# Mutating a minibinder against a Chloroflexota cupin

The target was a cupin type-2 domain-containing protein from Chloroflexota, possibly a single domain of it.

Target sequence: MKVFHLPESVKFDQHRPHAEPLHVDKMGRVLLFGLRPGQTVAEHSAPSSPVYIVVLSGKGIFTGGDGIEHVLGPGAMLVINPDESHAIRALEDALTFVAILHGSPWS

Starting binder: ELVERIKKAIQKIKDLEIRIFFQERFHYARENNDKRLIKKILKELKEYHKKKSQSSEEVKRRLKKIFQ

Backbone model:
């Protein structure tokens, strides 16, 4: 069993989003994201895996495959379908969230 | 020293998906004390930086075959 205190584990990069692996095996991955204000995760998709996201702090614009923008803050949870295109932008505060994927490494 | 070289090489990667891919591989290798995989990751990073025009899908596909 591993225990993480997510607020204390968050890291940021001056120039681009930071993703920190908390756990990686053949069954799945857990990533902790830190975005400084205005940083973006450009539109992309995760083939063959859903992405489970829980927002921890700050607010961000989350856009899924339908192009509808959702402004989400702490306590929000979303599920991104396999192969669904998505993008994320941090607003005025640093945005932190955890992302969980399943499936084989690197699919 | 080897660990620090790998960390620096990963941080130079601008493509988020490729950077995460290498971070996940490196994290896995360290947790399993897999020194052979750690050395392989450094070699893969050197090759990636030599040939920087590849798409993230192409890079992942090539490296995925290594795990099979």

Everything said here about structures and binding comes from computational prediction, not from measurement.

## Mutant 1: Q23→L

Q23→L, in binder helix 2, raised predicted affinity. The glutamine had hydrogen-bonded to the backbone of target A19 and rested against P21. Leucine gave up that bond and lay against both residues, while binder I20 lost touch with target L31. Alanine and proline offer a small nonpolar surface, and covering it was probably worth more than the hydrogen bond. This mutant became the reference, the design on which subsequent mutations were made.

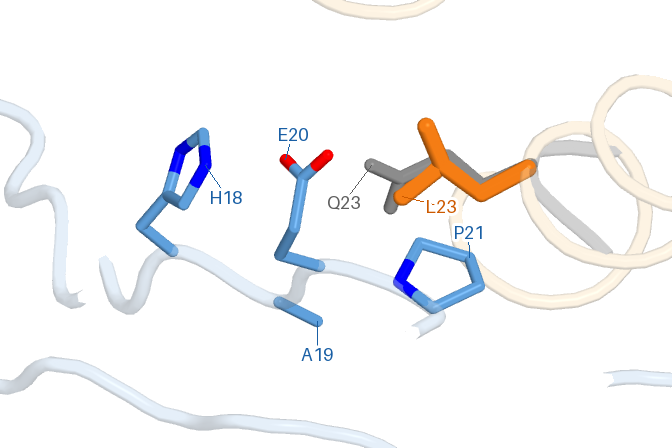
Q23→L beside target H18, A19, E20 and P21, with the old side chain gray, the new one orange and target residues blue. Here and below, any dashes link polar atoms that lie close in one sampled model; a bond that most other predictions lack is treated as absent in the text.

## Mutant 2: E17→D

With E17→D in helix 2, predicted affinity stayed about the same. Both acids leaned against target H44, so shortening the side chain preserved both the charge and the contact. The reference kept E17.

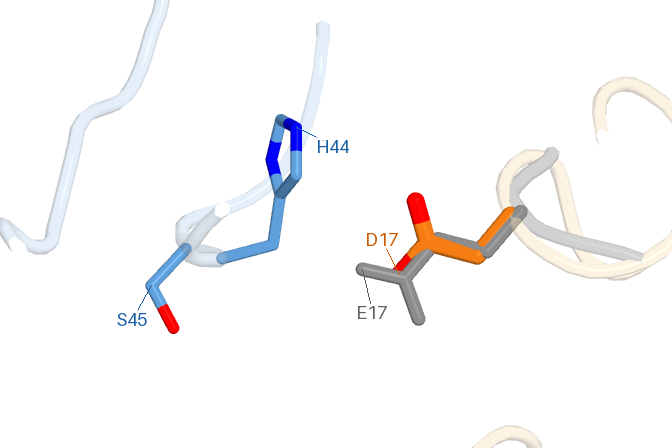
E17→D with target H44 and S45.

## Mutant 3: L23→W and H27→M

The helix 2 pair L23→W and H27→M ranked worse and was dropped. Tryptophan still met target P21, but touched E20 in place of A19. H27 had lain along target strand residues P21 to V24 and hydrogen-bonded to the P21 backbone. Methionine, which lacks a side-chain donor, lost that bond and the V24 contact. Either mutation could have been responsible, and small packing gains nearby did not compensate.

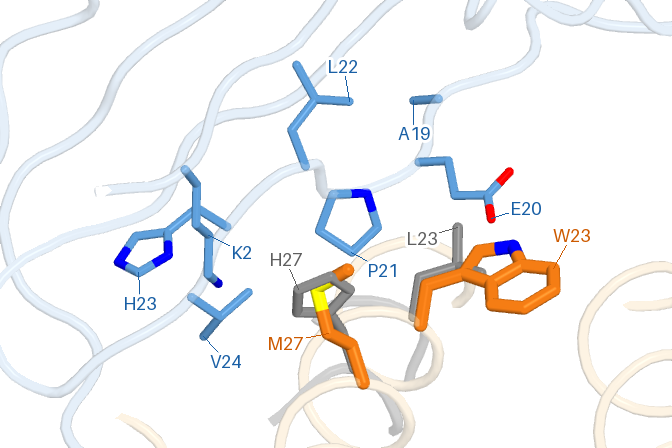
L23→W and H27→M with target K2 and A19 through V24.

## Mutant 4: L63→T

L63→T, in helix 4, was computed to be roughly neutral. Neither side chain made steady contact with the target, which may explain why a smaller, more polar residue was tolerated. The mutation was not adopted here.

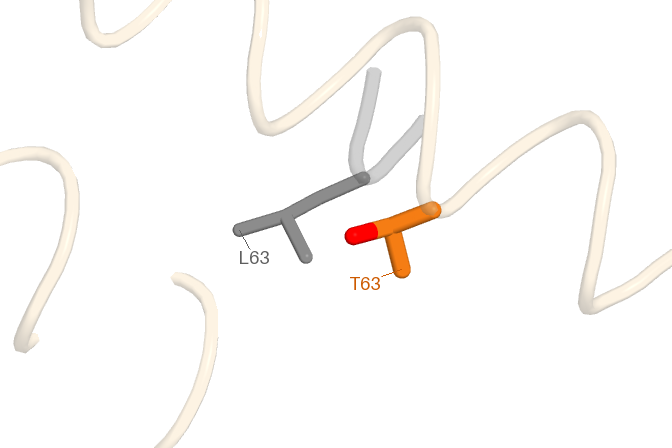
L63→T, with no target residue near enough to be drawn.

## Mutant 5: R19→L, E24→Q and Y28→F

Together, R19→L, E24→Q and Y28→F in helix 2 were expected to hurt binding. R19 had lain beside target R16 and hydrogen-bonded to the P17 backbone. E24 had touched target V24, R29, L31 and P105, and Y28 had met V24, D25 and W106. The mutations removed a donor, a negative charge near R29 and a hydroxyl, respectively. The complex could not be modelled reliably, so the cause remained open, and the reference stood.

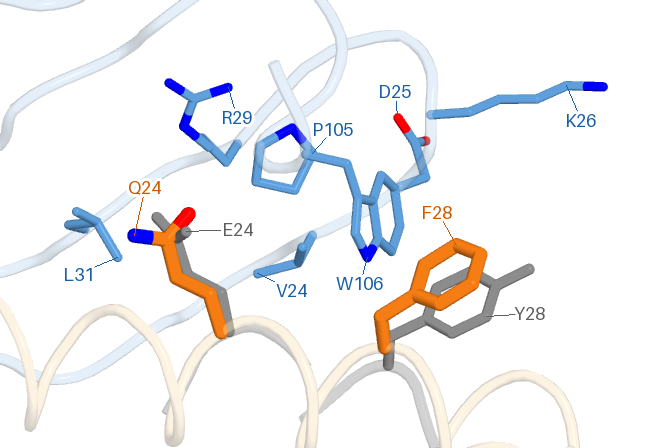
E24→Q and Y28→F with target V24, D25, K26, R29, L31, P105 and W106.

## Mutant 6: R19→E and Y28→K

Predicted affinity fell sharply with R19→E and Y28→K in helix 2. An acid might seem a better neighbor for target R16 than arginine was, but lysine simultaneously removed the aromatic ring that had lain against target V24, D25 and W106. Losing that broad surface was a plausible cause, although no trustworthy pose emerged to check it. Neither mutation was kept.

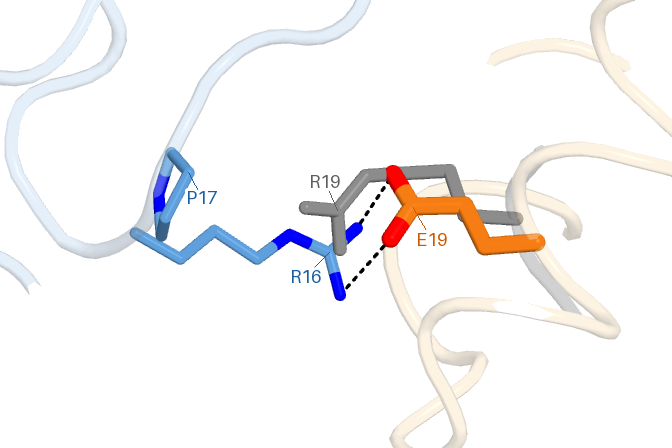
R19→E with target R16 and P17.

## Mutant 7: R19→H, F21→L and K60→R

R19→H and F21→L in helix 2, with K60→R in helix 4, were predicted to improve binding. Histidine exchanged the bond to the target P17 backbone for one to R16 and, being mostly neutral, probably eased the repulsion between two arginines. F21 had only grazed target P105 and L21 made no steady contact, whereas R60 brushed P105 from a previously detached position.

Elsewhere, binder Q11 gained a hydrogen bond to target D13 and binder R25 gained one to the P105 backbone, while binder E24 lost its packing against R29 and L31. No mutation could be credited alone, and all three entered the reference.

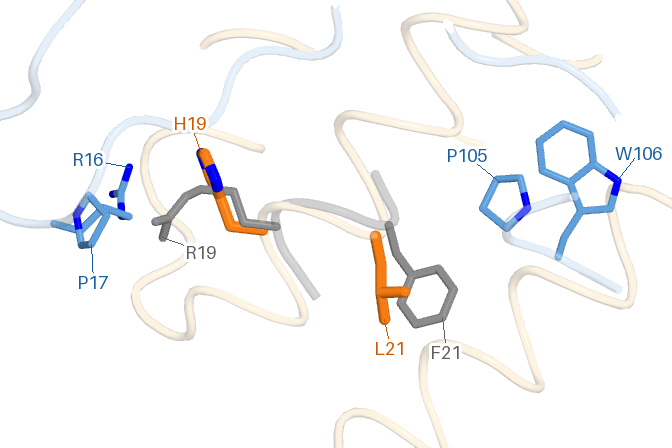
R19→H and F21→L with target R16, P17, P105 and W106.

## Mutant 8: L16→V, I20→T and E31→L

The helix 2 combination L16→V, I20→T and E31→L was computed to be strongly unfavorable. Binder L16 had covered target P17 and V41, I20 had covered A19 and F33, and E31 had formed a salt bridge with K2. Shrinking both hydrophobic residues and removing the charge may have weakened all three attachments, but the placement of the binder was too uncertain to tell. The set was discarded.

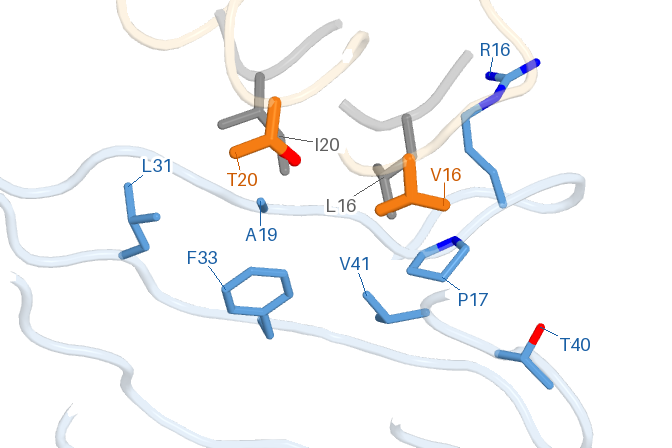
L16→V and I20→T with target R16, P17, A19, L31, F33, T40 and V41.

## Mutant 9: Q11→N and I13→K

Q11→N in helix 1 and I13→K in the following loop ranked far worse, leaving the reference unchanged. Both original residues had made backbone hydrogen bonds to target R16. N11 kept its bond but lost the one to target D13, K13 made no steady contact, and binder H19 stopped packing against R16. A lysine near that arginine may have been repelled, loosening the loop.

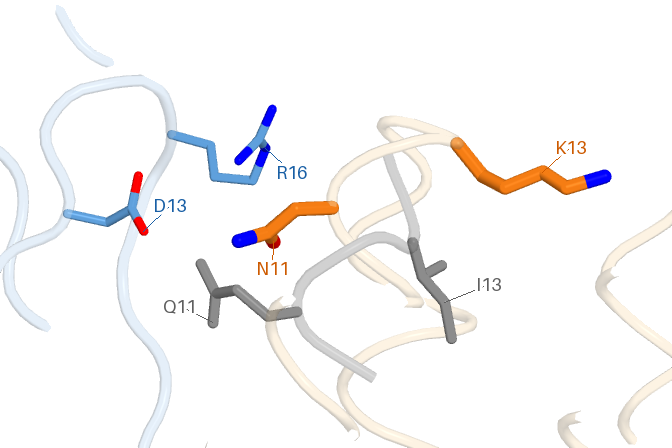
Q11→N and I13→K with target D13 and R16, the old binder superposed on the new pose.

## Mutant 10: Q11→N and E31→V

Pairing Q11→N in helix 1 with E31→V in helix 2 lowered predicted affinity. Asparagine again held the backbone bond to target R16 without reaching D13. Uncharged valine could not replace the salt bridge to target K2, and binder H27 slipped away from target H23. The lost ion pair was a reasonable suspect, though it was not isolated. Both mutations were set aside.

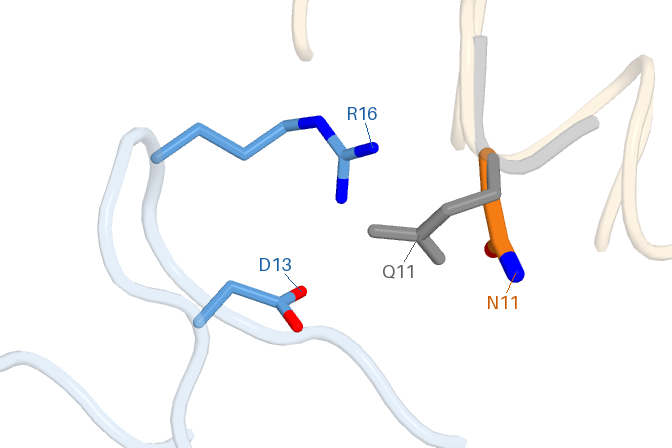
Q11→N with target D13 and R16.

## Mutant 11: E31→D and K64→H

E31→D in helix 2 and K64→H in helix 4 were predicted to impair binding and were not retained. Aspartate preserved the salt bridge with target K2. Histidine hydrogen-bonded to the backbone of target W106, where lysine had only skimmed W106 and S107. These contacts did not explain the decline.

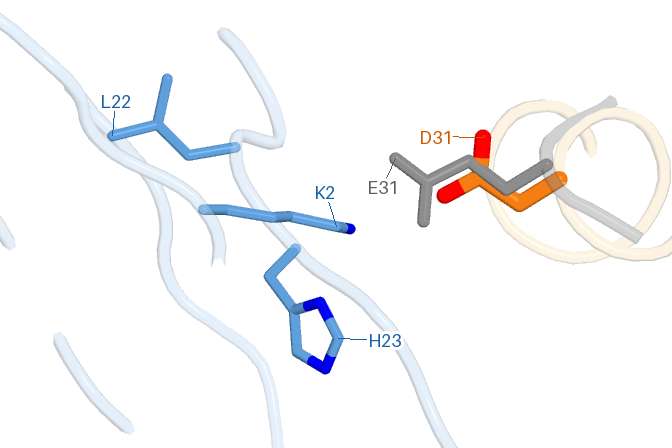
E31→D with target K2, L22 and H23.

## Mutant 12: H19→K and L23→I

A large drop in predicted affinity followed H19→K and L23→I in helix 2. Lysine restored a positive charge where histidine had bonded to target R16. Isoleucine, branched close to the backbone and less suited to helices, replaced the leucine lying against target P21. Either might have disturbed the fit, but there was no dependable pose to inspect. H19 and L23 stayed.

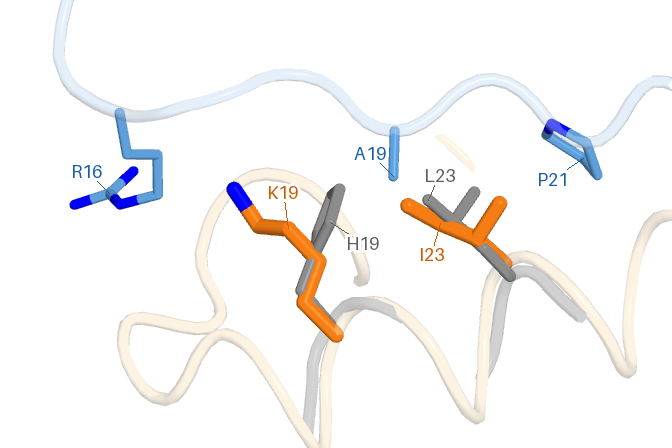
H19→K and L23→I with target R16, A19 and P21.

## Mutant 13: K14→T

K14→T, in the loop before helix 2, ranked about level with the reference and was not taken up. Both side chains only grazed target R16. Binder L21 and E24 gained packing against target P105 and L31, respectively, while the bond from binder Q11 to target D13 vanished, suggesting that this bond was dispensable.

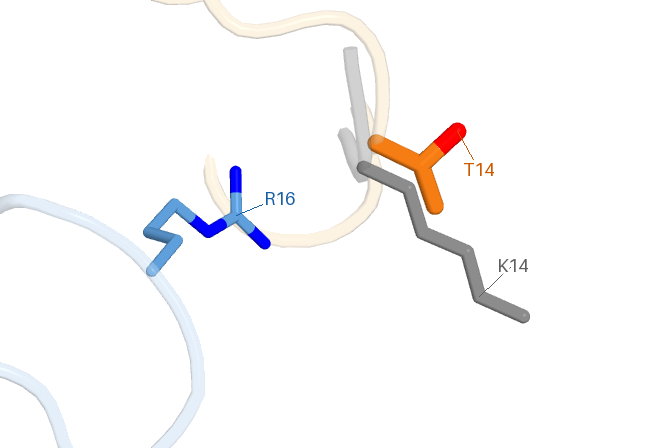
K14→T with target R16.

## Mutant 14: L16→V, Y28→N and F67→V

L16→V and Y28→N in helix 2, plus F67→V in helix 4, were expected to hurt binding badly. L16 had covered target P17 and V41, and both aromatic rings had rested against target W106. Each replacement was smaller, so a loss of buried surface was a likely explanation, although the complex could not be placed with confidence. None was carried forward.

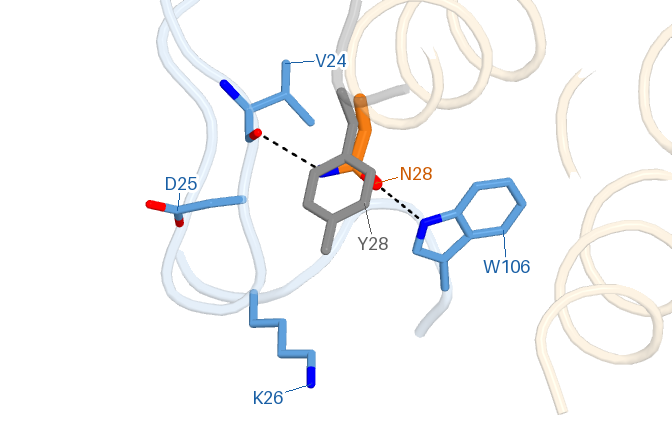
Y28→N with target V24, D25, K26 and W106.

## Mutant 15: L2→I, N33→E and I66→V

Predicted affinity hardly moved with L2→I in helix 1, N33→E in the loop after helix 2 and I66→V in helix 4. None of these positions engaged the target steadily, before or after. Binder R25 gained packing against target P105, to no evident benefit, and the reference remained as it was.

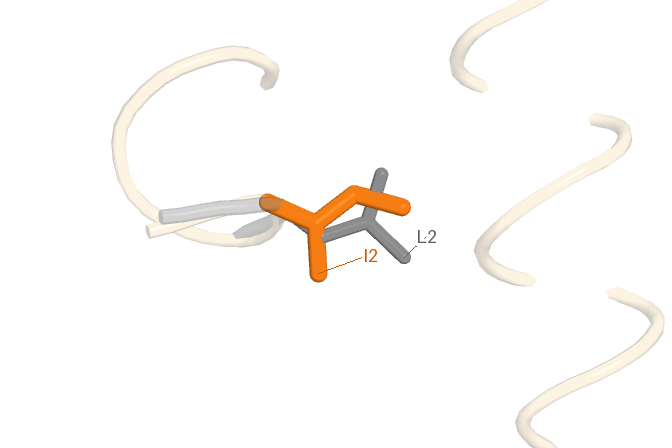
L2→I, with no target residue within drawing range.

## Mutant 16: I20→M, E31→P and F67→N

I20→M and E31→P in helix 2, with F67→N in helix 4, were computed to be unfavorable. Methionine kept target A19 but traded F33 for L31, and asparagine still touched W106. Proline lost the salt bridge to target K2 and may have distorted the helix. The hydrogen bonds from binder Q11 to target R16 and from binder H27 to target P21 also disappeared, perhaps outweighing some new packing. The mutant was dropped.

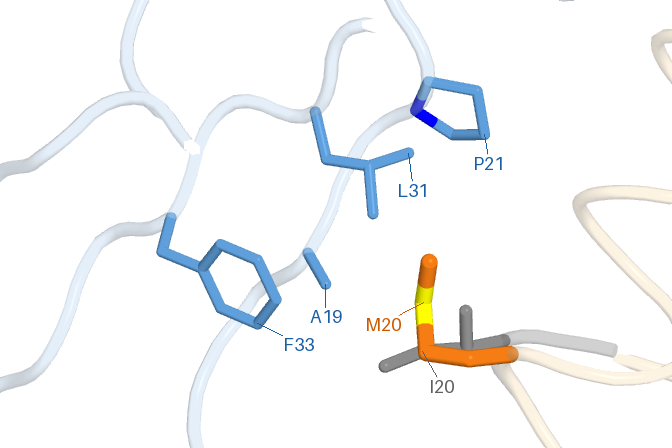
I20→M with target A19, P21, L31 and F33.

## Mutant 17: E17→Q and L63→T

Predicted affinity rose sharply with E17→Q in helix 2 and L63→T in helix 4. In the reference, E17 no longer made steady contact, whereas glutamine lay against target H44 and hydrogen-bonded to it. An amide can both donate and accept hydrogen bonds, which suits a histidine partner. T63 made only glancing contact with target W106.

Binder L21 also settled against target P105 and binder E24 against R29 and L31, while the bond from binder Q11 to target D13 was lost. Because L63→T alone had been neutral in an earlier background, Q17 was the likelier contributor, though it was never tested alone. Both joined the reference.

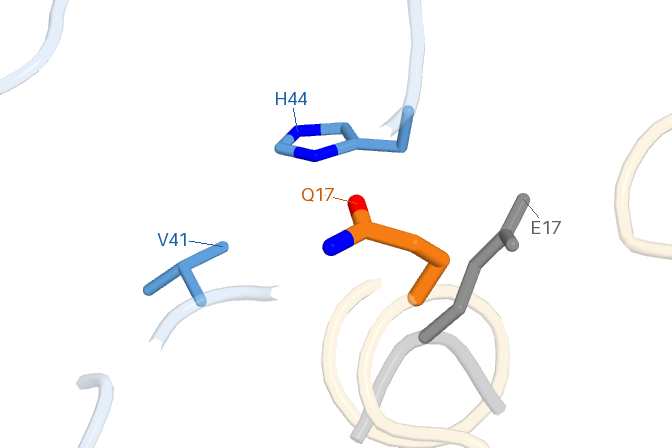
E17→Q with target V41 and H44.

## Mutant 18: I13→Q, H19→Q and E31→W

I13→Q in the first loop, with H19→Q and E31→W in helix 2, was predicted to impair binding severely. Neither glutamine preserved its predecessor's hydrogen bond to target R16, and binder Q11 lost its backbone bond there too. Tryptophan lay against target K2 but could not form a salt bridge. Polar anchors at both ends of helix 2 were thus lost, which probably explained the fall. The reference was kept.

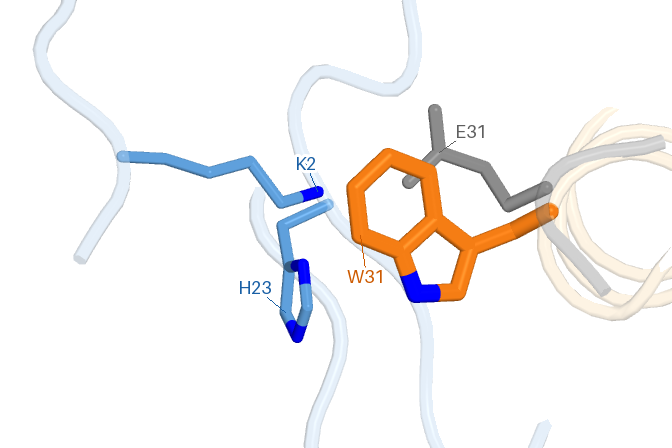
E31→W with target K2 and H23.

## Mutant 19: E31→D, L37→V and K64→R

The combination of E31→D in helix 2, L37→V in helix 3 and K64→R in helix 4 ranked far worse and was discarded. E31 had paired with target K2, L37 had rested against W106, and K64 had just brushed W106. Valine may have left a gap beside the tryptophan, but without a reliable pose the three effects could not be separated.

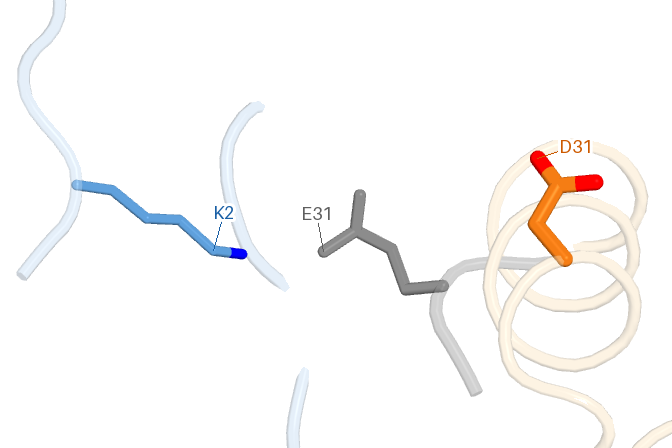
E31→D with target K2, the mutant superposed on the earlier design's pose.

## The final design

Mutant 17 was the best overall. It carried E17→Q, R19→H, F21→L, Q23→L, K60→R and L63→T, ranked far better than the starting binder and had a confidently predicted interface.

Final binder: ELVERIKKAIQKIKDLQIHILFLERFHYARENNDKRLIKKILKELKEYHKKKSQSSEEVRRRTKKIFQ

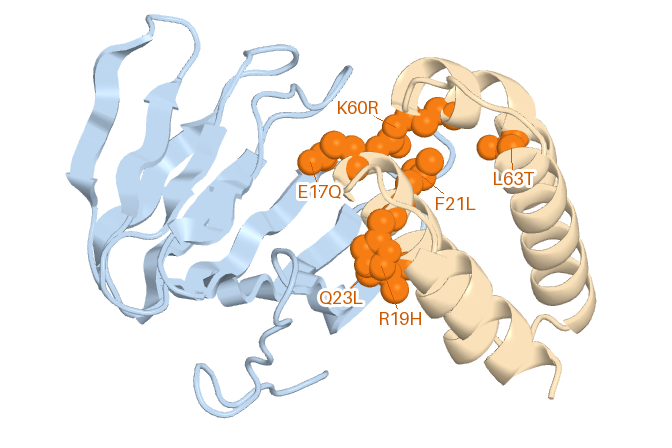
The whole final complex, with the target pale blue, the binder pale orange and side chains differing from the start as orange spheres.

## What the predictions favored

Binder helix 2 carried most of the interface. The predictions favored hydrophobic side chains over the target's nonpolar patches: binder L16 on P17 and V41, I20 on A19 and F33, and L23 on P21. Only the leucine at 23 was shown to help by a single mutation. Around target W106, they favored keeping binder Y28, L37 and F67 bulky.

The favored polar residues each had a partner. Binder Q17 bonded to target H44, H19 to R16, H27 to the P21 backbone and R25 to the P105 backbone. Binder Q11 and I13 held target R16 through backbone bonds, and the glutamates at binder 24 and 31 paired with target R29 and K2.

The changes to avoid, on these predictions, were shrinking the hydrophobic anchors, placing lysine at binder 13 or 19 near target R16, and replacing Y28 or E31. Every mutant that altered either of those two ranked lower, even with phenylalanine or aspartate, though always in company with other mutations. Changes at the peripheral binder positions 2, 14, 33 and 66 made little predicted difference.